# Changing a minibinder against the bacterial ATP synthase epsilon chain

The target was the bacterial ATP synthase epsilon chain: MKKTFSVRVIHQSQGVMMRLNDARLVECRVAGGEVGIMAMHVPWMSVLEPGPLRVHTGRRVHELLVRGGLIRMLADGKLSCMVQDIFDADHIDVEDVRRHVLALEARQPFPVDEFEDLERDLSWHRQCLGAVERHLGALVQGVDDEEEEE

The starting binder had 68 residues: GPPVPLDKEVKLSDEILEKLKNGKTVDEKLDVIAENYPEYYEMFEKVSERFKMSRESLLNLVLAFFLH

Predicted structure:
Amino acid sequence: MKKTFSVRVIHQSQGVMMRLNDARLVECRVAGGEVGIMAMHVPWMSVLEPGPLRVHTGRRVHELLVRGGLIRMLADGKLSCMVQDIFDADHIDVEDVRRHVLALEARQPFPVDEFEDLERDLSWHRQCLGAVERHLGALVQGVDDEEEEE
Amino acid sequence: GPPVPLDKEVKLSDEILEKLKNGKTVDEKLDVIAENYPEYYEMFEKVSERFKMSRESLLNLVLAFFLH
């Protein structure tokens, strides 16, 4: 039986958006790449990169897309992820995401003084769209229970 | 960059909490953090620059860091 630990995901303006007390593994991206985080009692912090955040609780995997921020392990073994934005594919209107991607694409080529901001925003919304499409594909196919075991 | 070890308790002291409450602006509150936690503030600035965060969003992120 793996040790469990607490995980909180906090939106910069909306507060705590996810709280799980029985996490066994957290998969996410940090500055050095993808990592798997398990229970530990050594405090640390890092940049949390945009991308999937997966919390394994033994019975299921809770998945969010996060836009970026900070990740921190507390001395008592609690993990906190403080993020700019959160996307949960289970609770989003795919047509709104598609419309926003198309609106940004129609503005290309982006002005030089806005290029990095708009490219980053487009990249984020394309990742959200990809997550929705994977989620919808998995629901339709009922495919590959093995994904939850890795 | 690589994870940064934390050497001290991550809890704001009552003195620092009072200074934060007394700040009138976002910038004044961020200055309190920068003055009292300069090594952590270096990381906060890296995050702000990397993700082009507003000063308000950065303050919210920093407060979340210390309070959660």
């Amino acid at each position: 039986m793996k040790k469990t630990f607490s995980v909180r995901v906090i939106h910069q303006s909306q507060g705590v958006m996810m709280r799980l007390n029985d996490a066994r593994l957290v998969e996410c991206r940090v500055a050095g790449g993808e990592v798997g985080i398990m229970a530990m009692h050594v405090p640390w912090m890092s940049v949390l990169e945009p991308g999937p955040l997966r919390v394994h609780t033994g019975r299921r995997v809770h998945e969010l897309l996060v836009r970026g921020g900070l990740i921190r392990m507390l001395a008592d073994g609690k993990l906190s992820c403080m993020v700019q934005d959160i996307f949960d594919a289970d609770h989003i209107d795919v047509e709104d995401v598609r419309r926003h991607v198309l609106a940004l694409e129609a503005r290309q080529p982006f002005p030089v003084d806005e290029f990095e901001d708009l490219e980053r925003d487009l990249s984020w919304h394309r990742q959200c769209l990809g997550a929705v499409e994977r989620h919808l594909g998995a629901l339709v196919q009922g495919v590959d229970d093995e994904e939850e075991e890795e | 960059g690589p994870p940064v070890p934390l050497d001290k308790e991550v809890k704001l002291s009552d003195e620092i909490l009072e200074k934060l409450k007394n700040g009138k602006t976002v910038d004044e509150k961020l200055d309190v953090i920068a003055e009292n936690y300069p090594e952590y503030y270096e990381m906060f600035e890296k995050v702000s620059e990397r993700f082009k965060m507003s000063r308000e969003s950065l303050l919210n992120l920093v407060l979340a860091f210390f309070l959660h």

All structures and effects on binding described here were computed, and none has been tested by experiment.

## Helix 4 and the N-terminal loop

The first design, S57E/N60K/F65R, was predicted to be a far worse binder than its parent, the starting sequence. All three changes lay in binder helix 4. In the parent, S57 grazed target Q12, N60 hydrogen-bonded to it, and F65 rested against target M45, R72 and M82, with a backbone hydrogen bond to R72.

The variant could not be placed reliably on the target, so its contacts were unknown. An arginine facing two methionines and another arginine was plausibly a poor replacement for a phenyl ring, but three charges arrived together and none could be blamed alone. The changes were dropped.

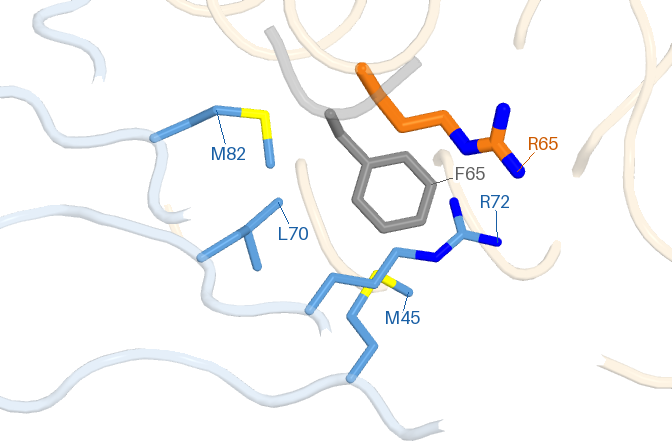
Binder change F65R, with the old side chain in gray, the new one in orange, and target M45, L70, R72 and M82 in blue. In every panel, a dashed line is a polar contact in that particular model; a bond that most other predictions lack is treated as absent in the text.

L6W/S57Y likely made the binder far looser than the parent. L6, in the binder's N-terminal loop, had nestled among target P43, W44, M45 and R72, while S57 had only brushed target Q12. No dependable binding pose emerged with aromatic rings at both positions. Tryptophan may have been too bulky for the leucine's site, although the tyrosine could also have been responsible. Neither was kept.

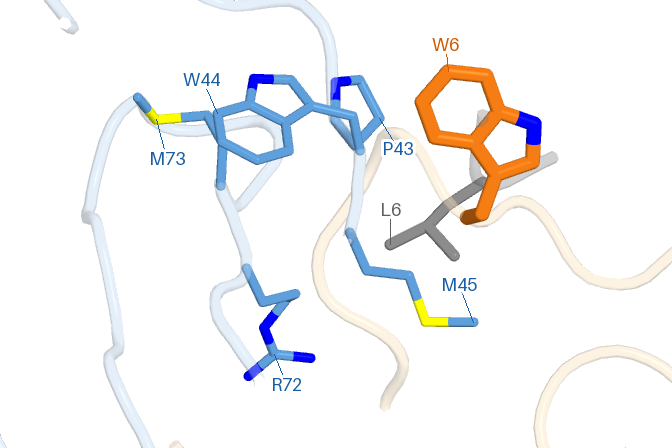
L6W, with the variant laid onto the parent's pose, beside target P43, W44, M45, R72 and M73.

With L61I/H68Y, the binder was predicted to be on par with the parent. In helix 4, L61 had touched target L70, M82 and V83; isoleucine kept L70 and V83 and exchanged M82 for Q12. At the binder's C-terminus, tyrosine preserved the histidine's contact with target I10 and its backbone hydrogen bond to target S80, lost the one to target R8, and reached target V16. Binder L6 also gained a backbone hydrogen bond with target P43. Gains and losses apparently balanced, and the parent stayed.

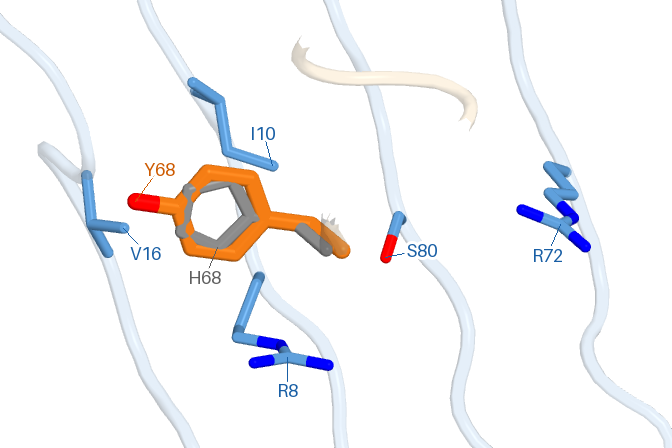
H68Y with target R8, I10, V16, R72 and S80.

## Helix 3 and target residues 47–50 and 68–70

For R50K/F51Q, both in binder helix 3, predicted binding stayed about where it was. Lysine retained the arginine's salt bridge to target E49 but not its backbone hydrogen bond to target R120. F51 had lain across target V47, P50, G68, G69 and Q84, whereas glutamine touched G68 and hydrogen-bonded to the backbone of target L48 and G69. Nearby packing shifted too, with target L70 meeting binder F65 in place of L61.

Exposed backbone offers partners for an amide, so the new hydrogen bonds may have made up for the lost ring. The pair was not carried forward.

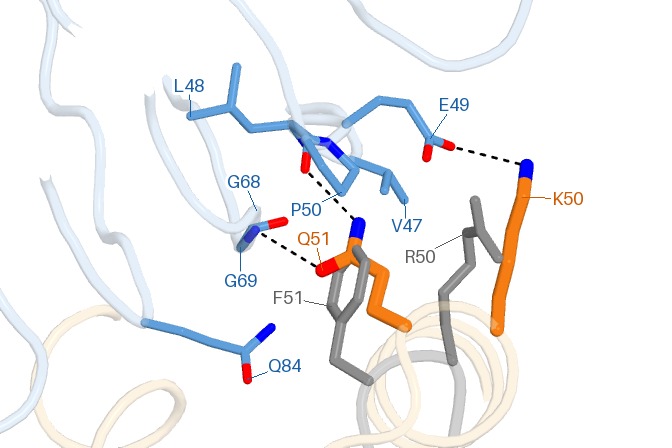
F51Q and R50K with target V47, L48, E49, P50, G68, G69 and Q84.

Predicted affinity for the binder's V47T variant stayed about the same. Threonine has nearly the shape of valine, with a hydroxyl replacing one methyl, and it sat against target G69 and L70 just as valine had. Elsewhere, binder L6 gained a backbone hydrogen bond with target P43, and binder L61 reached target G69. This helix 3 position seemed to tolerate some polarity when shape was preserved. The parent kept its valine.

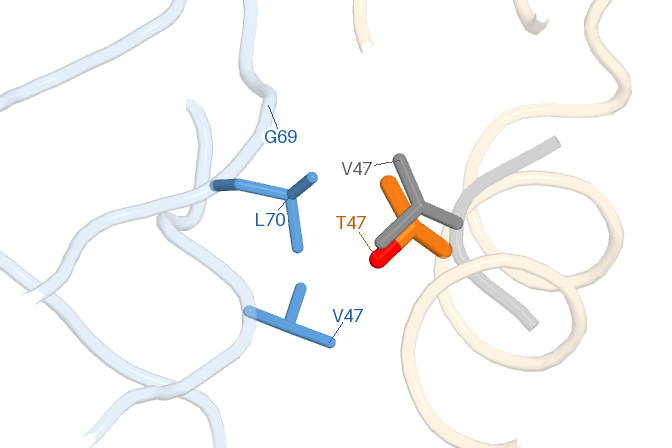
Binder change V47T with target V47, G69 and L70.

## Helix 4 against target M82

Relative to the parent, A64D made the modeled interaction far weaker. The alanine's methyl group had pressed against target M82, and with aspartate there was no reliable pose to inspect. Because this change came alone, the loss could be assigned to it. The likely reason was that a larger, charged group would have to shed its water to fit against a nonpolar side chain. Alanine was retained.

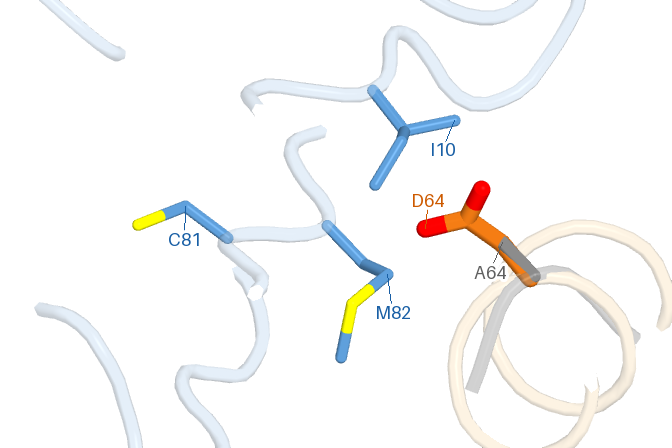
A64D, with the variant laid onto the parent's pose, beside target I10, C81 and M82.

The L61Q/F65M design was computed to be a far worse binder than the parent. Binder L61 and F65 had both contacted target M82, and between them they also covered target M45, L70, R72 and V83. The variant found no trustworthy placement. Glutamine brought a polar amide to a largely hydrophobic strand surface, and methionine replaced a rigid ring with a flexible chain. Either or both could have undermined the packing, and both were discarded.

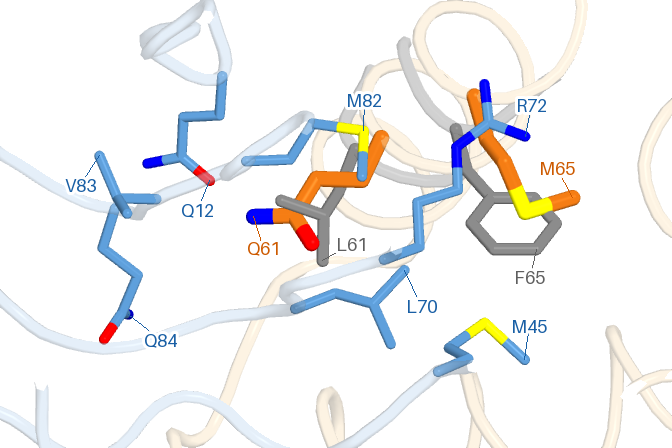
L61Q and F65M with target Q12, M45, L70, R72, M82, V83 and Q84.

## Helices 3 and 4 and the loop between them

Y40T/K52N was predicted to make the binder looser than the parent. Y40 in helix 3 had leaned on target M45, which the shorter threonine scarcely reached. In the connecting loop, K52 had only skimmed target E116, D117 and R120, while asparagine hydrogen-bonded to D117 and lay against R120. Binder L61 also lost its contact with target L70. The lost hydrophobic packing may have outweighed the new hydrogen bond, though the two changes were not separated. The parent stayed.

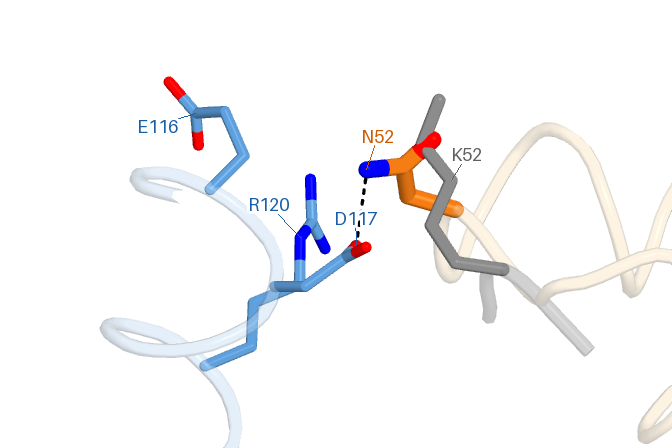
K52N with target E116, D117 and R120.

With R50H/K52I/N60A, the design was expected to be a far poorer binder than the parent. R50 had formed a salt bridge with target E49 and a backbone hydrogen bond to target R120, N60 had hydrogen-bonded to target Q12, and K52 had made only glancing contacts.

The variant's pose was too uncertain to read. Histidine is shorter than arginine and mostly neutral, and an alanine side chain cannot hydrogen-bond, so the design plausibly gave up polar anchors on both helices. The isoleucine's share was unknown, and all three changes were dropped.

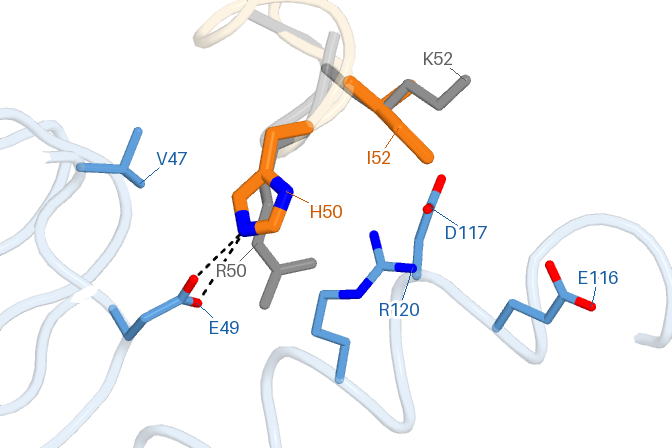
R50H and K52I with target V47, E49, E116, D117 and R120.

For S57V, predicted binding went up. Where serine had hardly reached target Q12, valine packed against it, although binder L61 lost contact with target L70. Glutamine has methylene groups beneath its polar tip, and a compact nonpolar neighbor may have suited them. Glutamate and tyrosine at position 57 had appeared only alongside other changes, so their poor showing did not establish limits on charge or size. The S57V design became the parent.

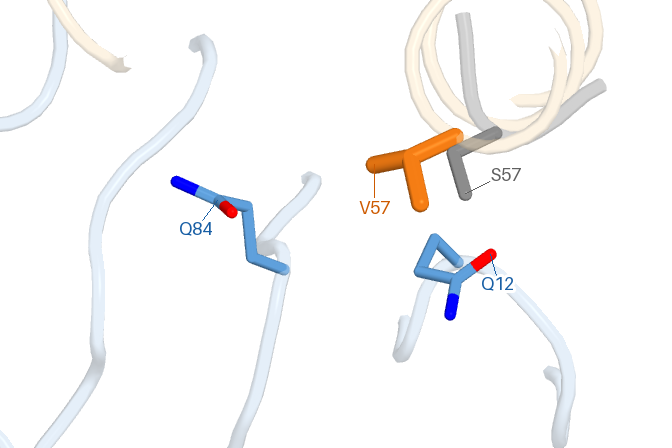
S57V with target Q12 and Q84.

Predicted affinity for K52G, made on this new parent, was essentially unchanged. Here the lysine had formed a salt bridge with target E116 and rested on target R120, whereas glycine only brushed target D117 and R120. Salt bridges open to water often contribute little, which could explain why this one was dispensable. Lysine stayed.

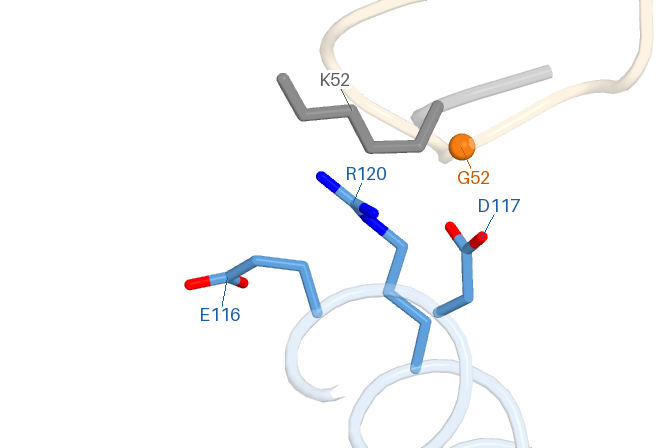
K52G with target E116, D117 and R120.

## The N-terminal loop and the helical face

Relative to the parent, P3T/L61I made the predicted interaction stronger. In the N-terminal loop, threonine lay against target W44 as proline had. In helix 4, isoleucine kept the leucine's contacts with target Q12, M82 and V83 and recovered target L70. Binder M43 also gained contact with target S46, and binder F51 with target G69.

Fuller coverage of the target's strands was a reasonable explanation. However, L61I had brought no net gain when paired with H68Y on the starting sequence, and P3T was never tried alone, so neither could take the credit. Both were carried forward in the new parent.

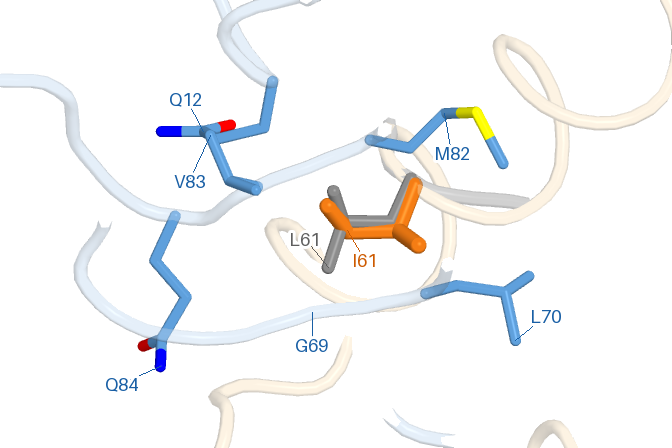
L61I with target Q12, G69, L70, M82, V83 and Q84.

On this background, the K52G variant was modeled to be about as good a binder as the parent. The lysine had touched target R120, this time without a salt bridge, and glycine left only faint contact with target D117 and R120. The side chain again seemed to add little, and the parent was unchanged.

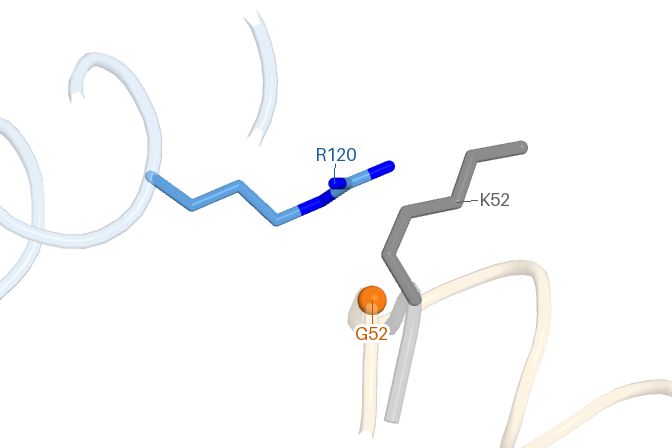
K52G with target R120.

P2G/M53S likely made the binder looser than the parent. P2 had sat against target A31, while glycine merely grazed target A31, S46 and V47. In the loop before helix 4, M53 had packed against target Q84, and serine hydrogen-bonded to it instead. Binder V57 gained contact with Q84, but binder T3, F44 and F51 lost theirs with target W44, M45 and E49, respectively.

A floppier N-terminus, the loss of methionine's bulk, or both could have been responsible. As with Y40T/K52N, a new hydrogen bond did not rescue a design that lost packing. The changes were dropped.

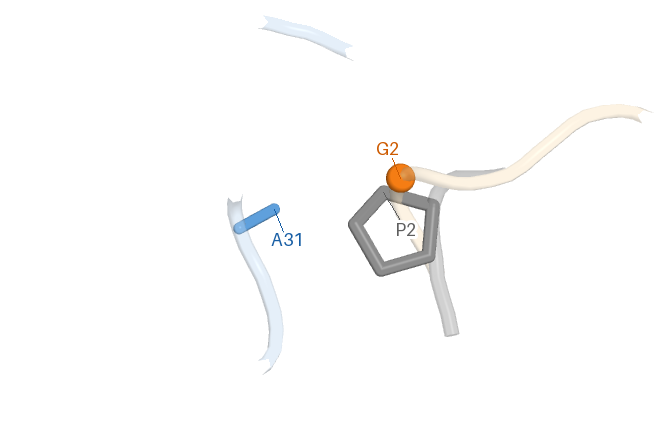
P2G with target A31.

With P5Y/V10P/K46L, the design was predicted to be a better binder than the parent. P5 had only skirted target P43 and W44, whereas tyrosine lay against target V42 and W44. V10 had made no steady contact, but proline there met target L74. In helix 3, K46 had also lacked a steady partner, and leucine just grazed target V47. Binder F44 lost contact with target M45, and binder F51 with target G69.

The added nonpolar packing along the N-terminal loop was the most visible explanation, although no design isolated any of the three changes. Together they formed the new parent.

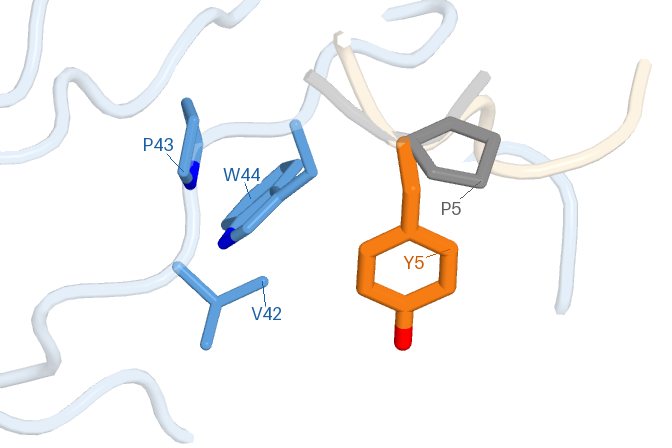
P5Y with target V42, P43 and W44.

For K52G on this parent, computed binding held about level. The lysine's packing against target R120 gave way to slight contact with target D117 and R120. Binder G1 and E49 gained backbone hydrogen bonds to target A31 and R120, respectively, and binder F51 regained target G69. These extra contacts did not translate into a predicted benefit, and the change was not kept.

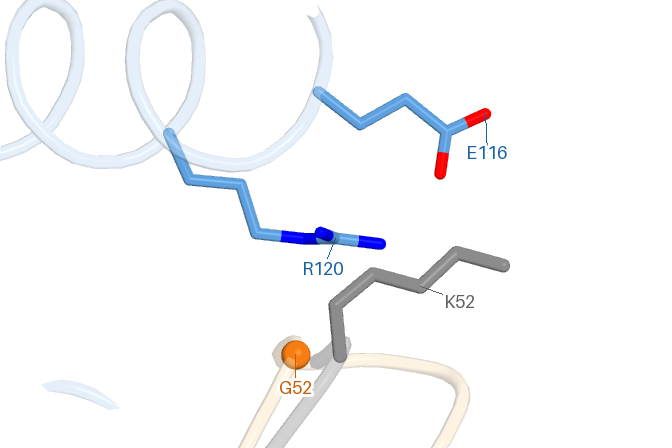
K52G with target E116 and R120.

## The whole interface

The best design carried P3T/P5Y/V10P/K46L/S57V/L61I. It was predicted to bind far better than the starting binder, and its interface was modeled with confidence.

Its sequence was: GPTVYLDKEPKLSDEILEKLKNGKTVDEKLDVIAENYPEYYEMFELVSERFKMSREVLLNIVLAFFLH

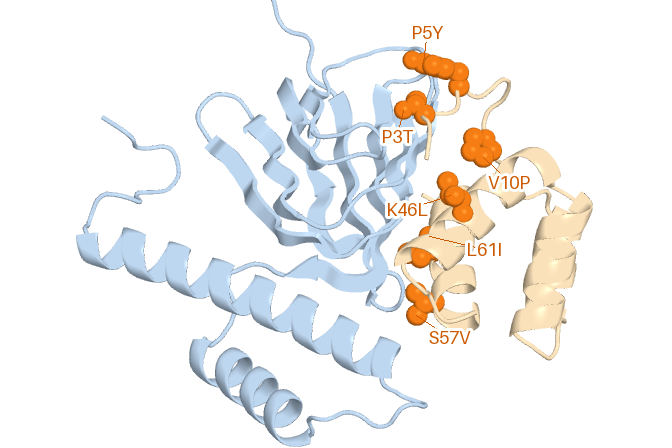
The whole final complex, with the target in pale blue, the binder in pale orange, and side chains that differ from the start as orange spheres.

The predictions favored a nonpolar face on binder helix 4, covering target M45, L70, M82 and V83. In the best design this meant a branched aliphatic residue at 61, a small alanine at 64 and a phenyl ring at 65. Beside them, target Q12 was met by a hydrogen bond from N60 and by valine at 57, the only change that improved the prediction on its own.

They also favored an N-terminal loop that hydrogen-bonded through the backbone of V4 and L6 to target M45 and P43. Around those bonds, T3, Y5, L6 and P10 together covered target residues 42–45 and L74. From helix 3 and the following loop, the best design kept large side chains at Y40, M43, F44 and M53, against target M45, L70 and Q84, and a positive charge at 50 facing target E49. There was room for threonine at binder position 47, for lysine and glutamine together at 50 and 51, and for glycine at 52.

The clearest thing to avoid was aspartate at 64. With less certainty, because the changes came in groups, the predictions disfavored charged or polar residues in the hydrophobic face of helix 4, bulky rings at 6 and 57, and removal of the polar anchors at 50 and 60. They likewise went against designs that trimmed packing side chains at 2, 40 or 53, even when a new hydrogen bond came in return.